Mutating a minibinder against a pyridoxamine 5'-phosphate oxidase domain protein

The target was a pyridoxamine 5'-phosphate oxidase N-terminal domain-containing protein.

Target sequence: MSIADERYVRLTTRTADGRPKHVPVWITAVGRDQVGFTTGSDSWKVRRIRRNPQVRIQASDTGGTIVNGSTPRTGTARLGDADELAAVRTAIRRKYGFGVVVVWFMGAIGRLAGRGAAADCALVITLD

Starting binder: DEEEESEEGEFYEKFEDAYRNYGPFLGVSYERARRVLRDFLREHGDFDPDDPEEIFFLLLALLA

The predicted pose of the binder on its target:
């Protein structure tokens, strides 16, 4: 079972002084040994990845609690280009179905009301 | 440290954005949601959600 088939993963990035920071994210395959998800370009995880691209992902529940017996995967993250962002959005929609449509629709409403950052970039992780 | 010690104002901005976008689907008051998330993050300093959907997912787990 590829980690790209998991419903949620805990992403771990590191601070400048090396401390781990966790966040649960959706995940999808974007290529052989490559996975991705969308995020805000002004998010702390993106700032950390620009400084230190080494990341870890591991299967989790929606709140980021690690699935017992799961195996962590390490990899190198980078920001994707516009084509990669479009591909990741399409793959996420296909993988998660109606639920992601609802979440993205609510985010679009928030943007129309002049609030909330959109997920405007893709992070692509090449797995070790 | 400075990136993980975001000022109180940054937490409120991120929470405000998440609650504005997703609060109607949570079924709880603004104050309850804010308190639950704040308490969790104070106890779990190694968690750092910052996108509105990440905050929403965490709140769903905590309020379940």
């Amino acid at each position: 079972m590829s980690i790209a088939d998991e419903r949620y993963v805990r992403l771990t990035t590191r601070t400048a002084d090396g401390r781990p920071k966790h966040v649960p994210v959706w995940i999808t395959a974007v290529g052989r040994d490559q996975v991705g998800f969308t995020t805000g370009s002004d998010s702390w995880k993106v700032r950390r990845i620009r400084r230190n691209p080494q990341v870890r992902i591991q299967a989790s529940d929606t709140g980021g609690t690690i699935v017992n017996g799961s195996t962590p995967r390490t990899g190198t993250a980078r920001l994707g280009d516009a084509d990669e962002l479009a591909a990741v959005r399409t793959a996420i929609r296909r993988k998660y179905g109606f639920g992601v449509v609802v979440v993205w629709f609510m985010g679009a409403i928030g943007r129309l009301a002049g609030r909330g950052a959109a997920a405007d970039c893709a992070l692509v992780i090449t797995l070790d | 440290d400075e990136e993980e010690e975001s000022e109180e104002g940054e937490f409120y901005e991120k929470f405000e954005d998440a609650y504005r976008n997703y609060g109607p689907f949570l079924g709880v008051s603004y104050e309850r949601a804010r308190r639950v998330l704040r308490d969790f993050l104070r106890e779990h300093g190694d968690f750092d959600p910052d996108d509105p959907e990440e905050i929403f997912f965490l709140l769903l787990a905590l309020l379940a």

Every structure and binding outcome below was a prediction from a computed model of the interface, not a measurement.

1. The first candidate carried Phe47His, in a binder loop. The starting design had no reliable placement on the target, so Phe47 had no contacts to assign. Next to that design, the variant was predicted to bind worse. It could not be placed reliably either, which left the result unexplained, and the starting design remained the incumbent.

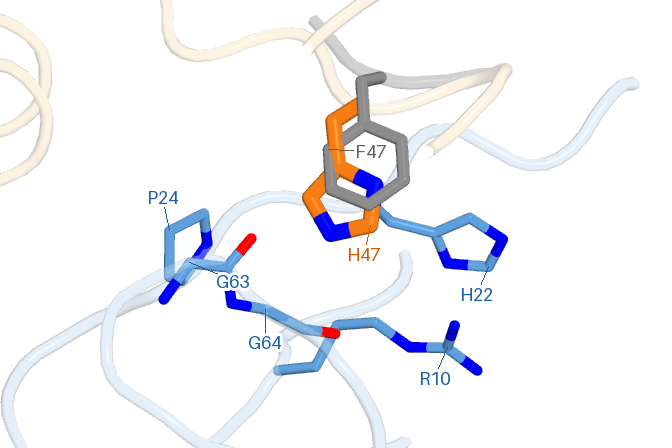
Phe47His is shown with the old side chain in gray, the new one in orange, and target residues including His22, Pro24 and Gly63 in blue. Each close-up shows one of several predicted models, with close polar atoms joined by dashes; a bond that most other predictions lack is treated as absent in the text.

2. Asp1Glu lengthened the acidic side chain at the binder's N-terminus, where there were likewise no contacts to assign. Predicted binding after the mutation was better than the incumbent's, and it was kept. The binder now had a defined position on the target, but Glu1 made no consistent contact, so its own interactions did not explain the gain.

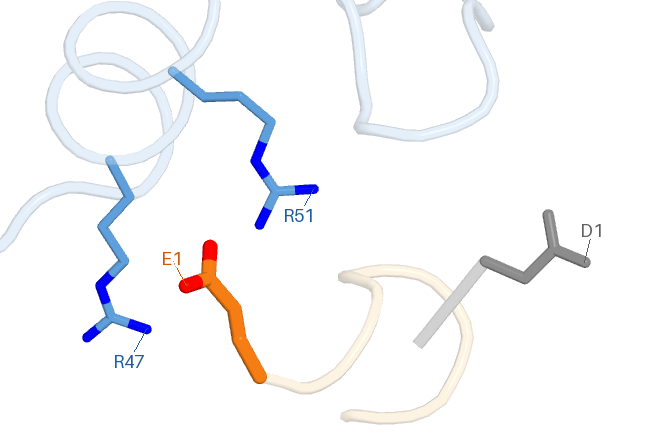
Asp1Glu is shown with target Arg47 and Arg51, the old binder superimposed on the new pose.

3. This candidate combined Asn21Ser, Asp46Tyr and Glu53His. Asn21, in helix 1, had grazed target Met106, Gly110 and Arg115, and Glu53, in helix 3, had grazed target Val103 and Trp104. Loop residue Asp46 had rested against target His22 and hydrogen-bonded to it, including backbone to backbone. With these mutations, the binder was expected to bind much worse, and they were dropped. The model no longer settled on a binding mode. Disturbing the His22 pairing was one plausible cause, but no mutation was tested alone.

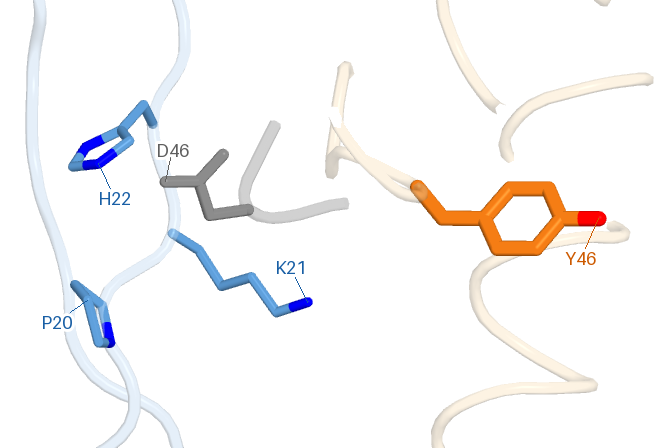
Asp46Tyr is shown with target Pro20, Lys21 and His22, the variant superimposed on the earlier pose.

4. Next came Glu4Asp, Asn21Ile and Asp48Tyr. Glu4, in helix 1, had no consistent partner, and Asn21 had only its glancing contacts. Loop residue Asp48 had lain against target Lys21 and Trp44, salt-bridged to Arg48 and paired with the His22 backbone. Following the mutations, the modelled complex was more stable, and this became the incumbent. The binder shifted: Asp4 formed salt bridges with target Arg19 and Lys21, Ile21 covered target Met106, Gly107 and Gly110, and Tyr48 kept the backbone pairing. Binder Glu7 also gained salt bridges to target Lys21 and Arg48, while some packing elsewhere was lost. Better charge pairing and a nonpolar residue against the target's glycine-bearing helix may both have helped.

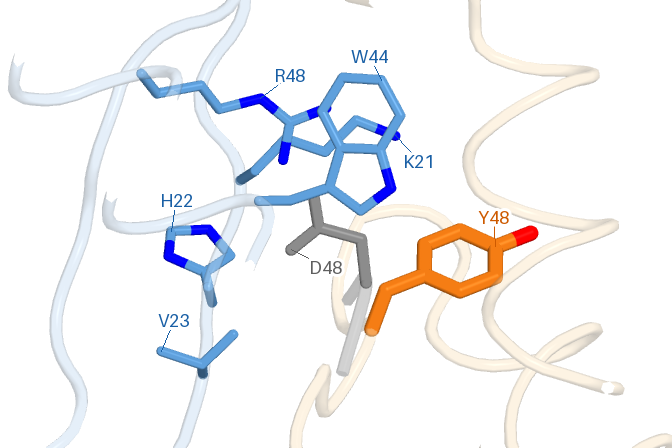
Asp48Tyr is shown with target Lys21, His22, Val23, Trp44 and Arg48.

5. Phe47Val was paired with Ala61Tyr. Phe47 had spread across target His22, Val23, Pro24, Gly63 and Gly64, while Ala61, in helix 3, had only just reached target Thr62. The pair seemed to enhance predicted affinity and was carried forward. Val47 retained the packing against target His22 and Pro24, and Tyr61 hydrogen-bonded to target Asp61 while lying on Thr62 and Gly63. The tyrosine may have taken over the target loop that the smaller valine left, though their contributions could not be separated.

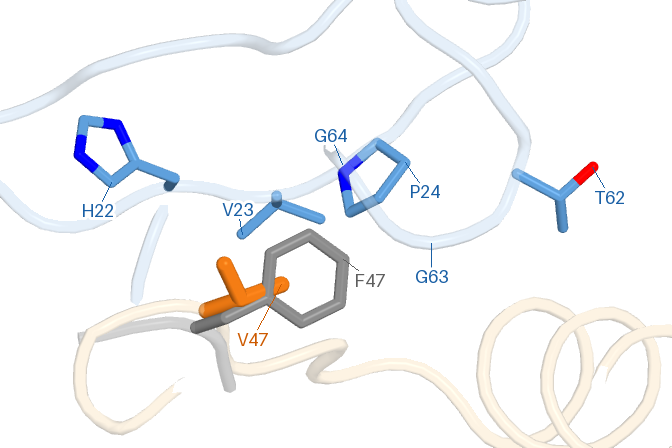
Phe47Val is shown with target His22 to Pro24 and Thr62 to Gly64.

6. Glu7Ser changed a helix 1 residue that had formed salt bridges with target Lys21 and Arg48 and leaned on Trp44. Against the target, this form was predicted to perform worse than the incumbent, so Glu7 stayed. Serine only brushed target Lys21 and Trp44, and binder Glu3 lost its hold on target Ala16, Trp44 and Arg48, turning to Arg19. Glutamate's reach and charge probably helped seat this end of the helix.

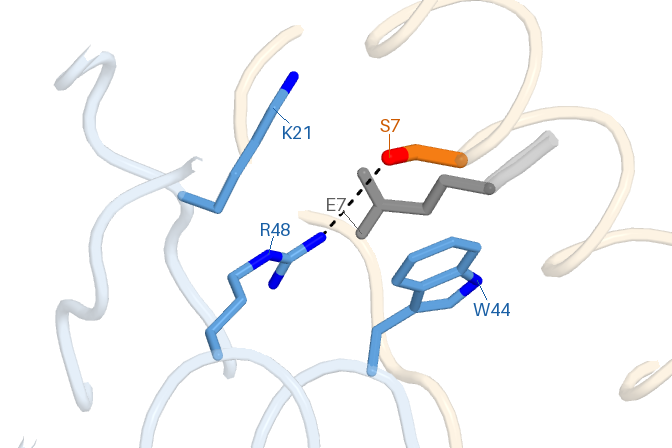
Glu7Ser is shown with target Lys21, Trp44 and Arg48.

7. Phe40Trp enlarged a helix 2 ring that had rested on target Gly63. Next to the incumbent, the variant bound worse in the model and was set aside. Trp40 still touched only that glycine, so the extra bulk found no new partner and may have been harder to accommodate.

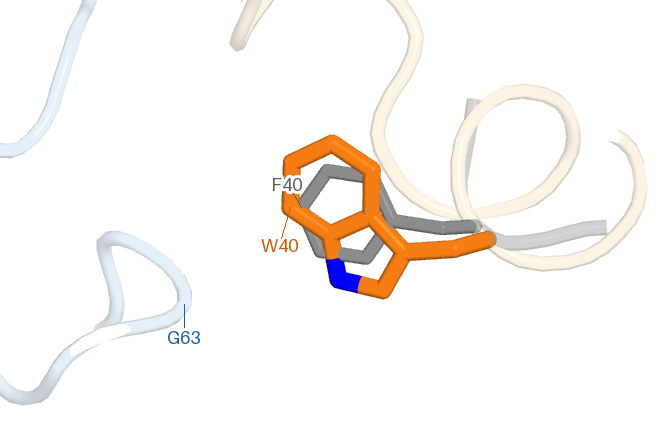
Phe40Trp is shown with target Gly63.

8. This candidate carried Ser6Glu and Asp17Glu in helix 1 and Val36Ile in helix 2. Ser6 had touched target Trp44, Asp17 had skimmed target Arg115 and Gly116, and Val36 had no regular target contact. Computed binding was better than the incumbent's, and all three were kept. Glu17 formed a salt bridge with target Arg111, which binder Ile21 now touched too. Glu6 stayed on target Trp44, Ile36 still had no partner, and the binder loop gave up some contact with target His22. Glutamate's longer reach at position 17 was a plausible explanation, though it was not isolated.

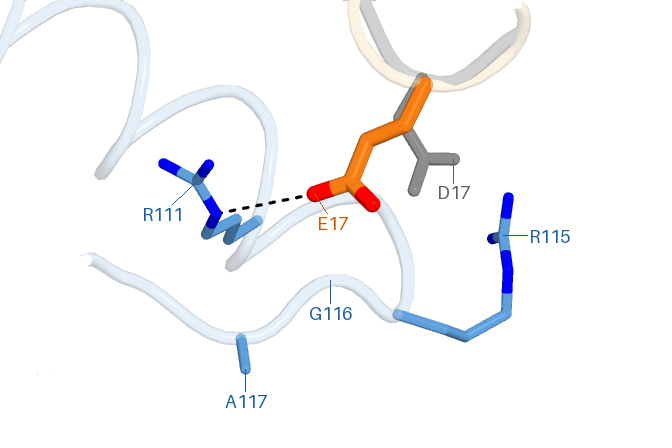
Asp17Glu is shown with target Arg111, Arg115, Gly116 and Ala117.

9. Glu1Ser replaced the N-terminal glutamate, which by then lightly touched target Arg19. With this mutation, the binder was expected to bind better, and it became the incumbent. Ser1 hydrogen-bonded to that arginine, although binder Arg20 lost a hydrogen bond to the target Gly110 backbone. A short polar residue may have met target Arg19 more easily than a long, mobile one.

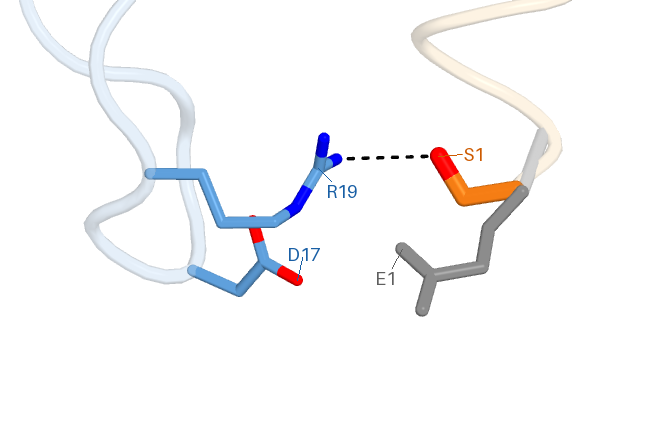
Glu1Ser is shown with target Asp17 and Arg19.

10. Glu3Asp and Tyr22Phe altered opposite ends of helix 1. Glu3 had packed against target Thr15 and Trp44, hydrogen-bonded to the Ala16 backbone and salt-bridged to Arg48. Tyr22 had lain on target Val103 and Met106, with a hydrogen bond to the Val103 backbone. Following the mutations, the predicted complex was less stable, and neither was kept. Asp3 only grazed target Ala16 and Trp44, while Phe22 kept the packing without the hydrogen bond. The shorter acid, the missing hydroxyl or both could have been responsible.

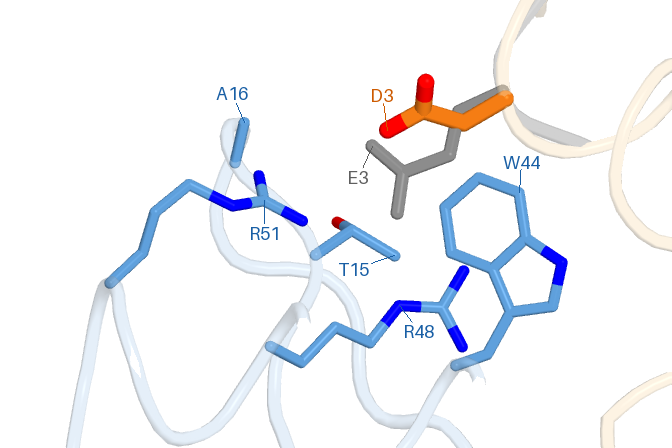
Glu3Asp is shown with target Thr15, Ala16, Trp44, Arg48 and Arg51.

11. Glu10Leu came with Glu53Gln. Glu10, in helix 1, had packed against and hydrogen-bonded to target Trp44 and formed a salt bridge with Arg47, while Glu53 had paired with target Arg111. Together they seemed to diminish predicted affinity sharply, and the incumbent stood. Leu10 kept only the packing against target Trp44, and Gln53 lay on target Val103. The salt bridges from binder Glu17 to target Arg111 and from binder Asp46 to target Lys21 also disappeared, suggesting that neutralizing these acids unsettled a wider charge network.

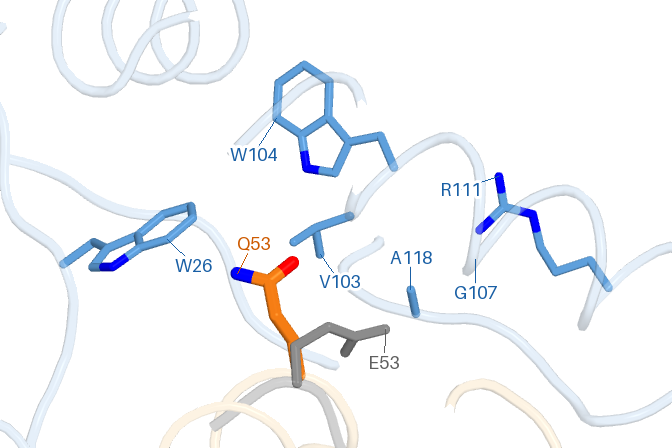
Glu53Gln is shown with target residues including Trp26, Val103, Trp104 and Arg111.

12. Val47Ala trimmed the loop residue that had sat against target His22 and Pro24. This form performed far worse than the incumbent in the model and was discarded. Ala47 scarcely reached target His22, binder Glu7 and Asp46 lost contacts with target Lys21, and binder Ile21 came off target Arg111. Valine's branched side chain probably filled space against the target strand and steadied contacts beyond its own.

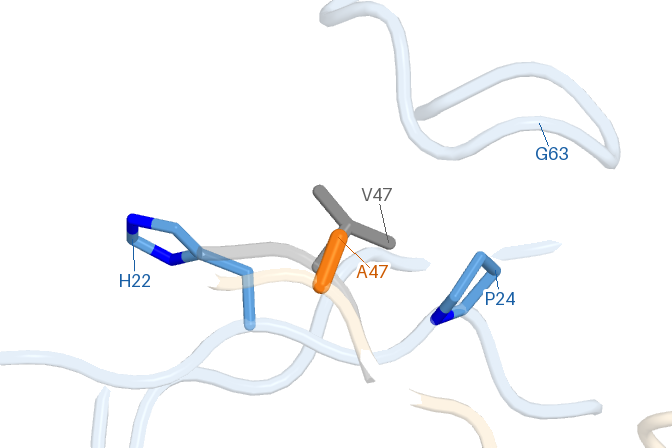
Val47Ala is shown with target His22, Pro24 and Gly63.

13. Tyr48Phe removed the hydroxyl from a loop residue whose backbone had paired with that of target His22. Next to the incumbent, the variant was predicted to bind about equally well, and Tyr48 stayed. Phe48 made the same backbone hydrogen bond, which presumably had no need of the hydroxyl.

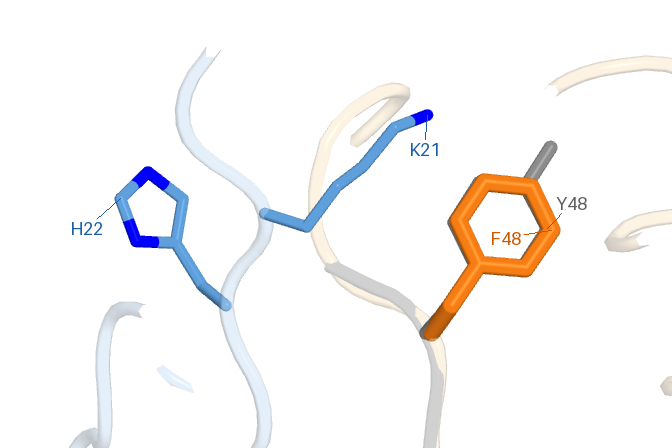
Tyr48Phe is shown with target Lys21 and His22.

14. Phe40Arg put a flexible, charged side chain in place of the ring on target Gly63. Modelled binding was worse than the incumbent's, so Phe40 was retained. Arg40 traded the packing for a hydrogen bond to that glycine's backbone, and binder contacts with target Lys21 and Asp61 thinned. Together with the tryptophan result, this suggested that a medium-sized nonpolar ring suited the spot.

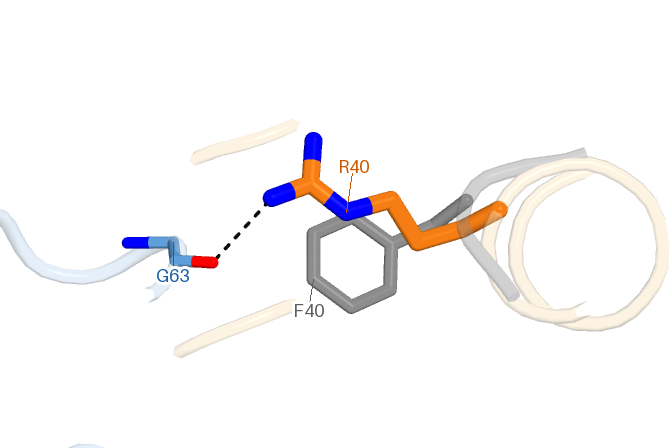
Phe40Arg is shown with target Gly63.

15. This candidate combined Glu10Thr, Val47His and Phe57Trp. Glu10 had engaged target Trp44 and Arg47, Val47 had covered target His22 and Pro24, and Phe57, in helix 3, had packed against target Trp26 and Val103. With these mutations, the binder was expected to bind much worse, and none was kept. Thr10 retained packing but lost the hydrogen bond and salt bridge, His47 lost target Pro24, and Trp57 kept the same partners. Positions 10 and 47 were the likelier causes, in line with earlier candidates, but a cost from Trp57 could not be excluded.

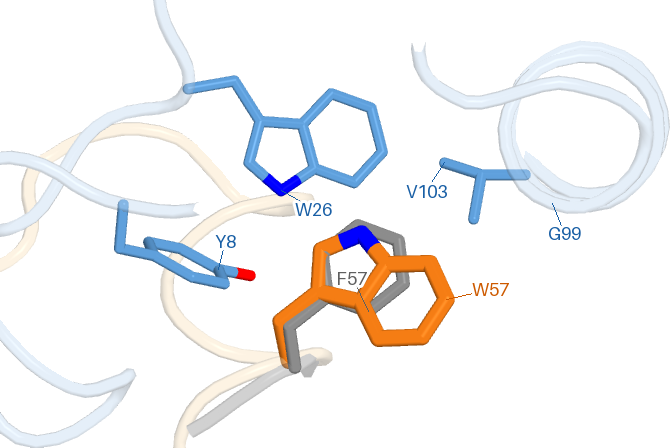
Phe57Trp is shown with target Tyr8, Trp26, Gly99 and Val103.

16. Glu3Gln was tried with Tyr61Gln. Glu3 had contacted target Thr15, Ala16, Trp44 and Arg48, and Tyr61 had lain along target Asp61, Thr62 and Gly63. Following the mutations, the computed complex was far less stable, and the incumbent was unchanged. Gln3 kept only target Trp44, and binder Ser1 lost its bond to target Arg19. Gln61 hydrogen-bonded to target Asp61 and Thr62 but left Gly63. The added hydrogen bonding apparently could not offset losing the charge, the ring or both.

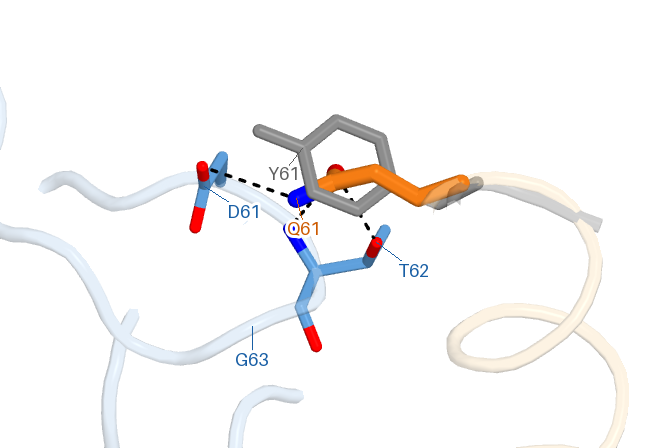
Tyr61Gln is shown with target Asp61, Thr62 and Gly63.

17. Ile21Leu and Glu54Asp changed shape while preserving chemistry. Ile21 had rested on target Gly107 and Arg111, and Glu54, in helix 3, had salt-bridged to target Lys45. The pair seemed to diminish modelled affinity and was dropped. Leu21 made only glancing contacts between target Met106 and Arg115, Asp54 merely brushed target Pro24, and binder Asp50 lost its packing against target Trp44 and Lys45. Aspartate may have been too short for the lysine, or leucine's branching a poorer fit.

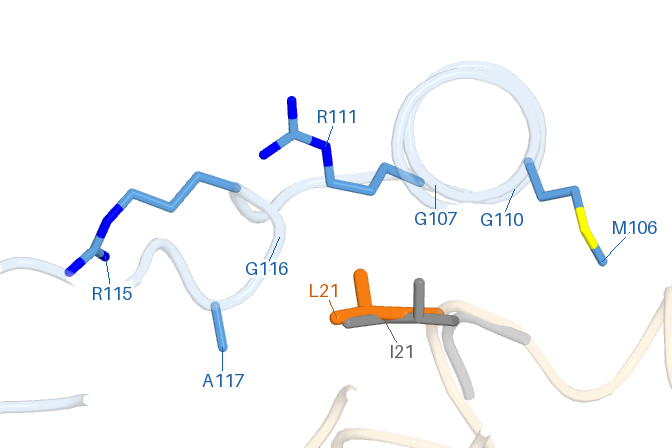
Ile21Leu is shown with target residues including Met106, Gly107, Gly110, Arg111 and Arg115.

18. Asp51Leu replaced a loop acid that had sat close to the like charge of target Asp42. It had also hydrogen-bonded to target Thr39 and the Gly40 backbone, packed against Thr39 and salt-bridged to Lys45. Against the target, this form was predicted to perform worse than the incumbent, so Asp51 stayed. Leu51 kept only the packing, and binder Lys14 lost its salt bridge to target Asp42. The aspartate's polar contacts probably outweighed the repulsion.

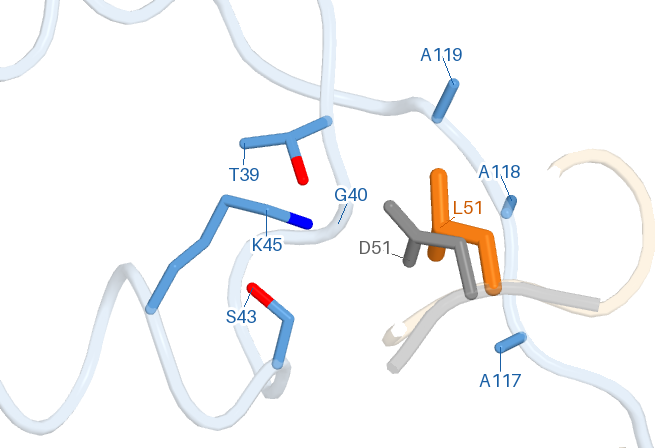
Asp51Leu is shown with target residues including Thr39, Gly40, Ser43 and Lys45.

The best design was candidate 9, which had a confidently modelled interface and was predicted to bind far better than the start. It carried Asp1Ser, Glu4Asp, Ser6Glu, Asp17Glu, Asn21Ile, Val36Ile, Phe47Val, Asp48Tyr and Ala61Tyr.

Final binder: SEEDEEEEGEFYEKFEEAYRIYGPFLGVSYERARRILRDFLREHGDVYPDDPEEIFFLLLYLLA

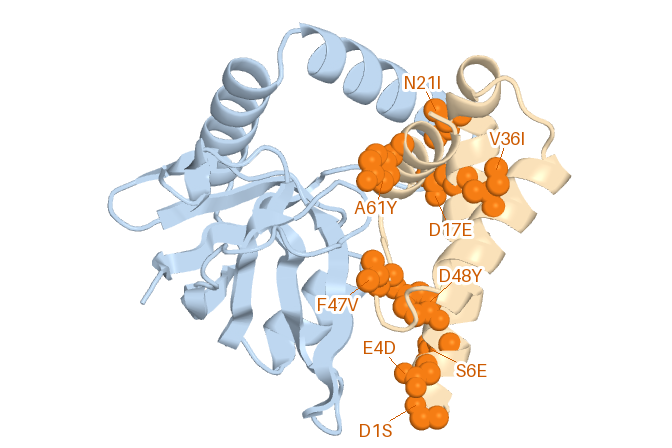
The final complex is shown with the target in pale blue, the binder in pale orange, and side chains that differ from the start as orange spheres.

Above all, the predictions favored acids long enough to reach the target's basic residues. Binder Glu3, Asp4, Glu7 and Glu10 met target Arg19, Lys21, Arg47 and Arg48 around Trp44, helped by a small polar Ser1. Binder Asp50, Asp51 and Glu54 gathered at target Lys45, while binder Glu17 and Glu53 shared target Arg111. Binder positions 46 and 48 paired with the target His22 backbone, with tyrosine or phenylalanine serving about equally at 48.

The favored packing came from binder Val47 on target His22 and Pro24, binder Phe40 and Tyr61 on the target loop around Gly63, and binder Ile21, Tyr22, Phe25 and Phe57 along the target helix from Val103 to Arg111. Several of these preferences rested only on grouped mutations or modelled contacts.

The clearest things to avoid, judging by predictions for single mutations, were shrinking Val47 to alanine, exchanging Glu7 or Asp51 for the neutral residues tried, and replacing Phe40 with tryptophan or arginine. Grouped mutations also argued, less directly, against neutralizing the acids at binder positions 3, 10, 46 and 53 or shortening those at 3 and 54.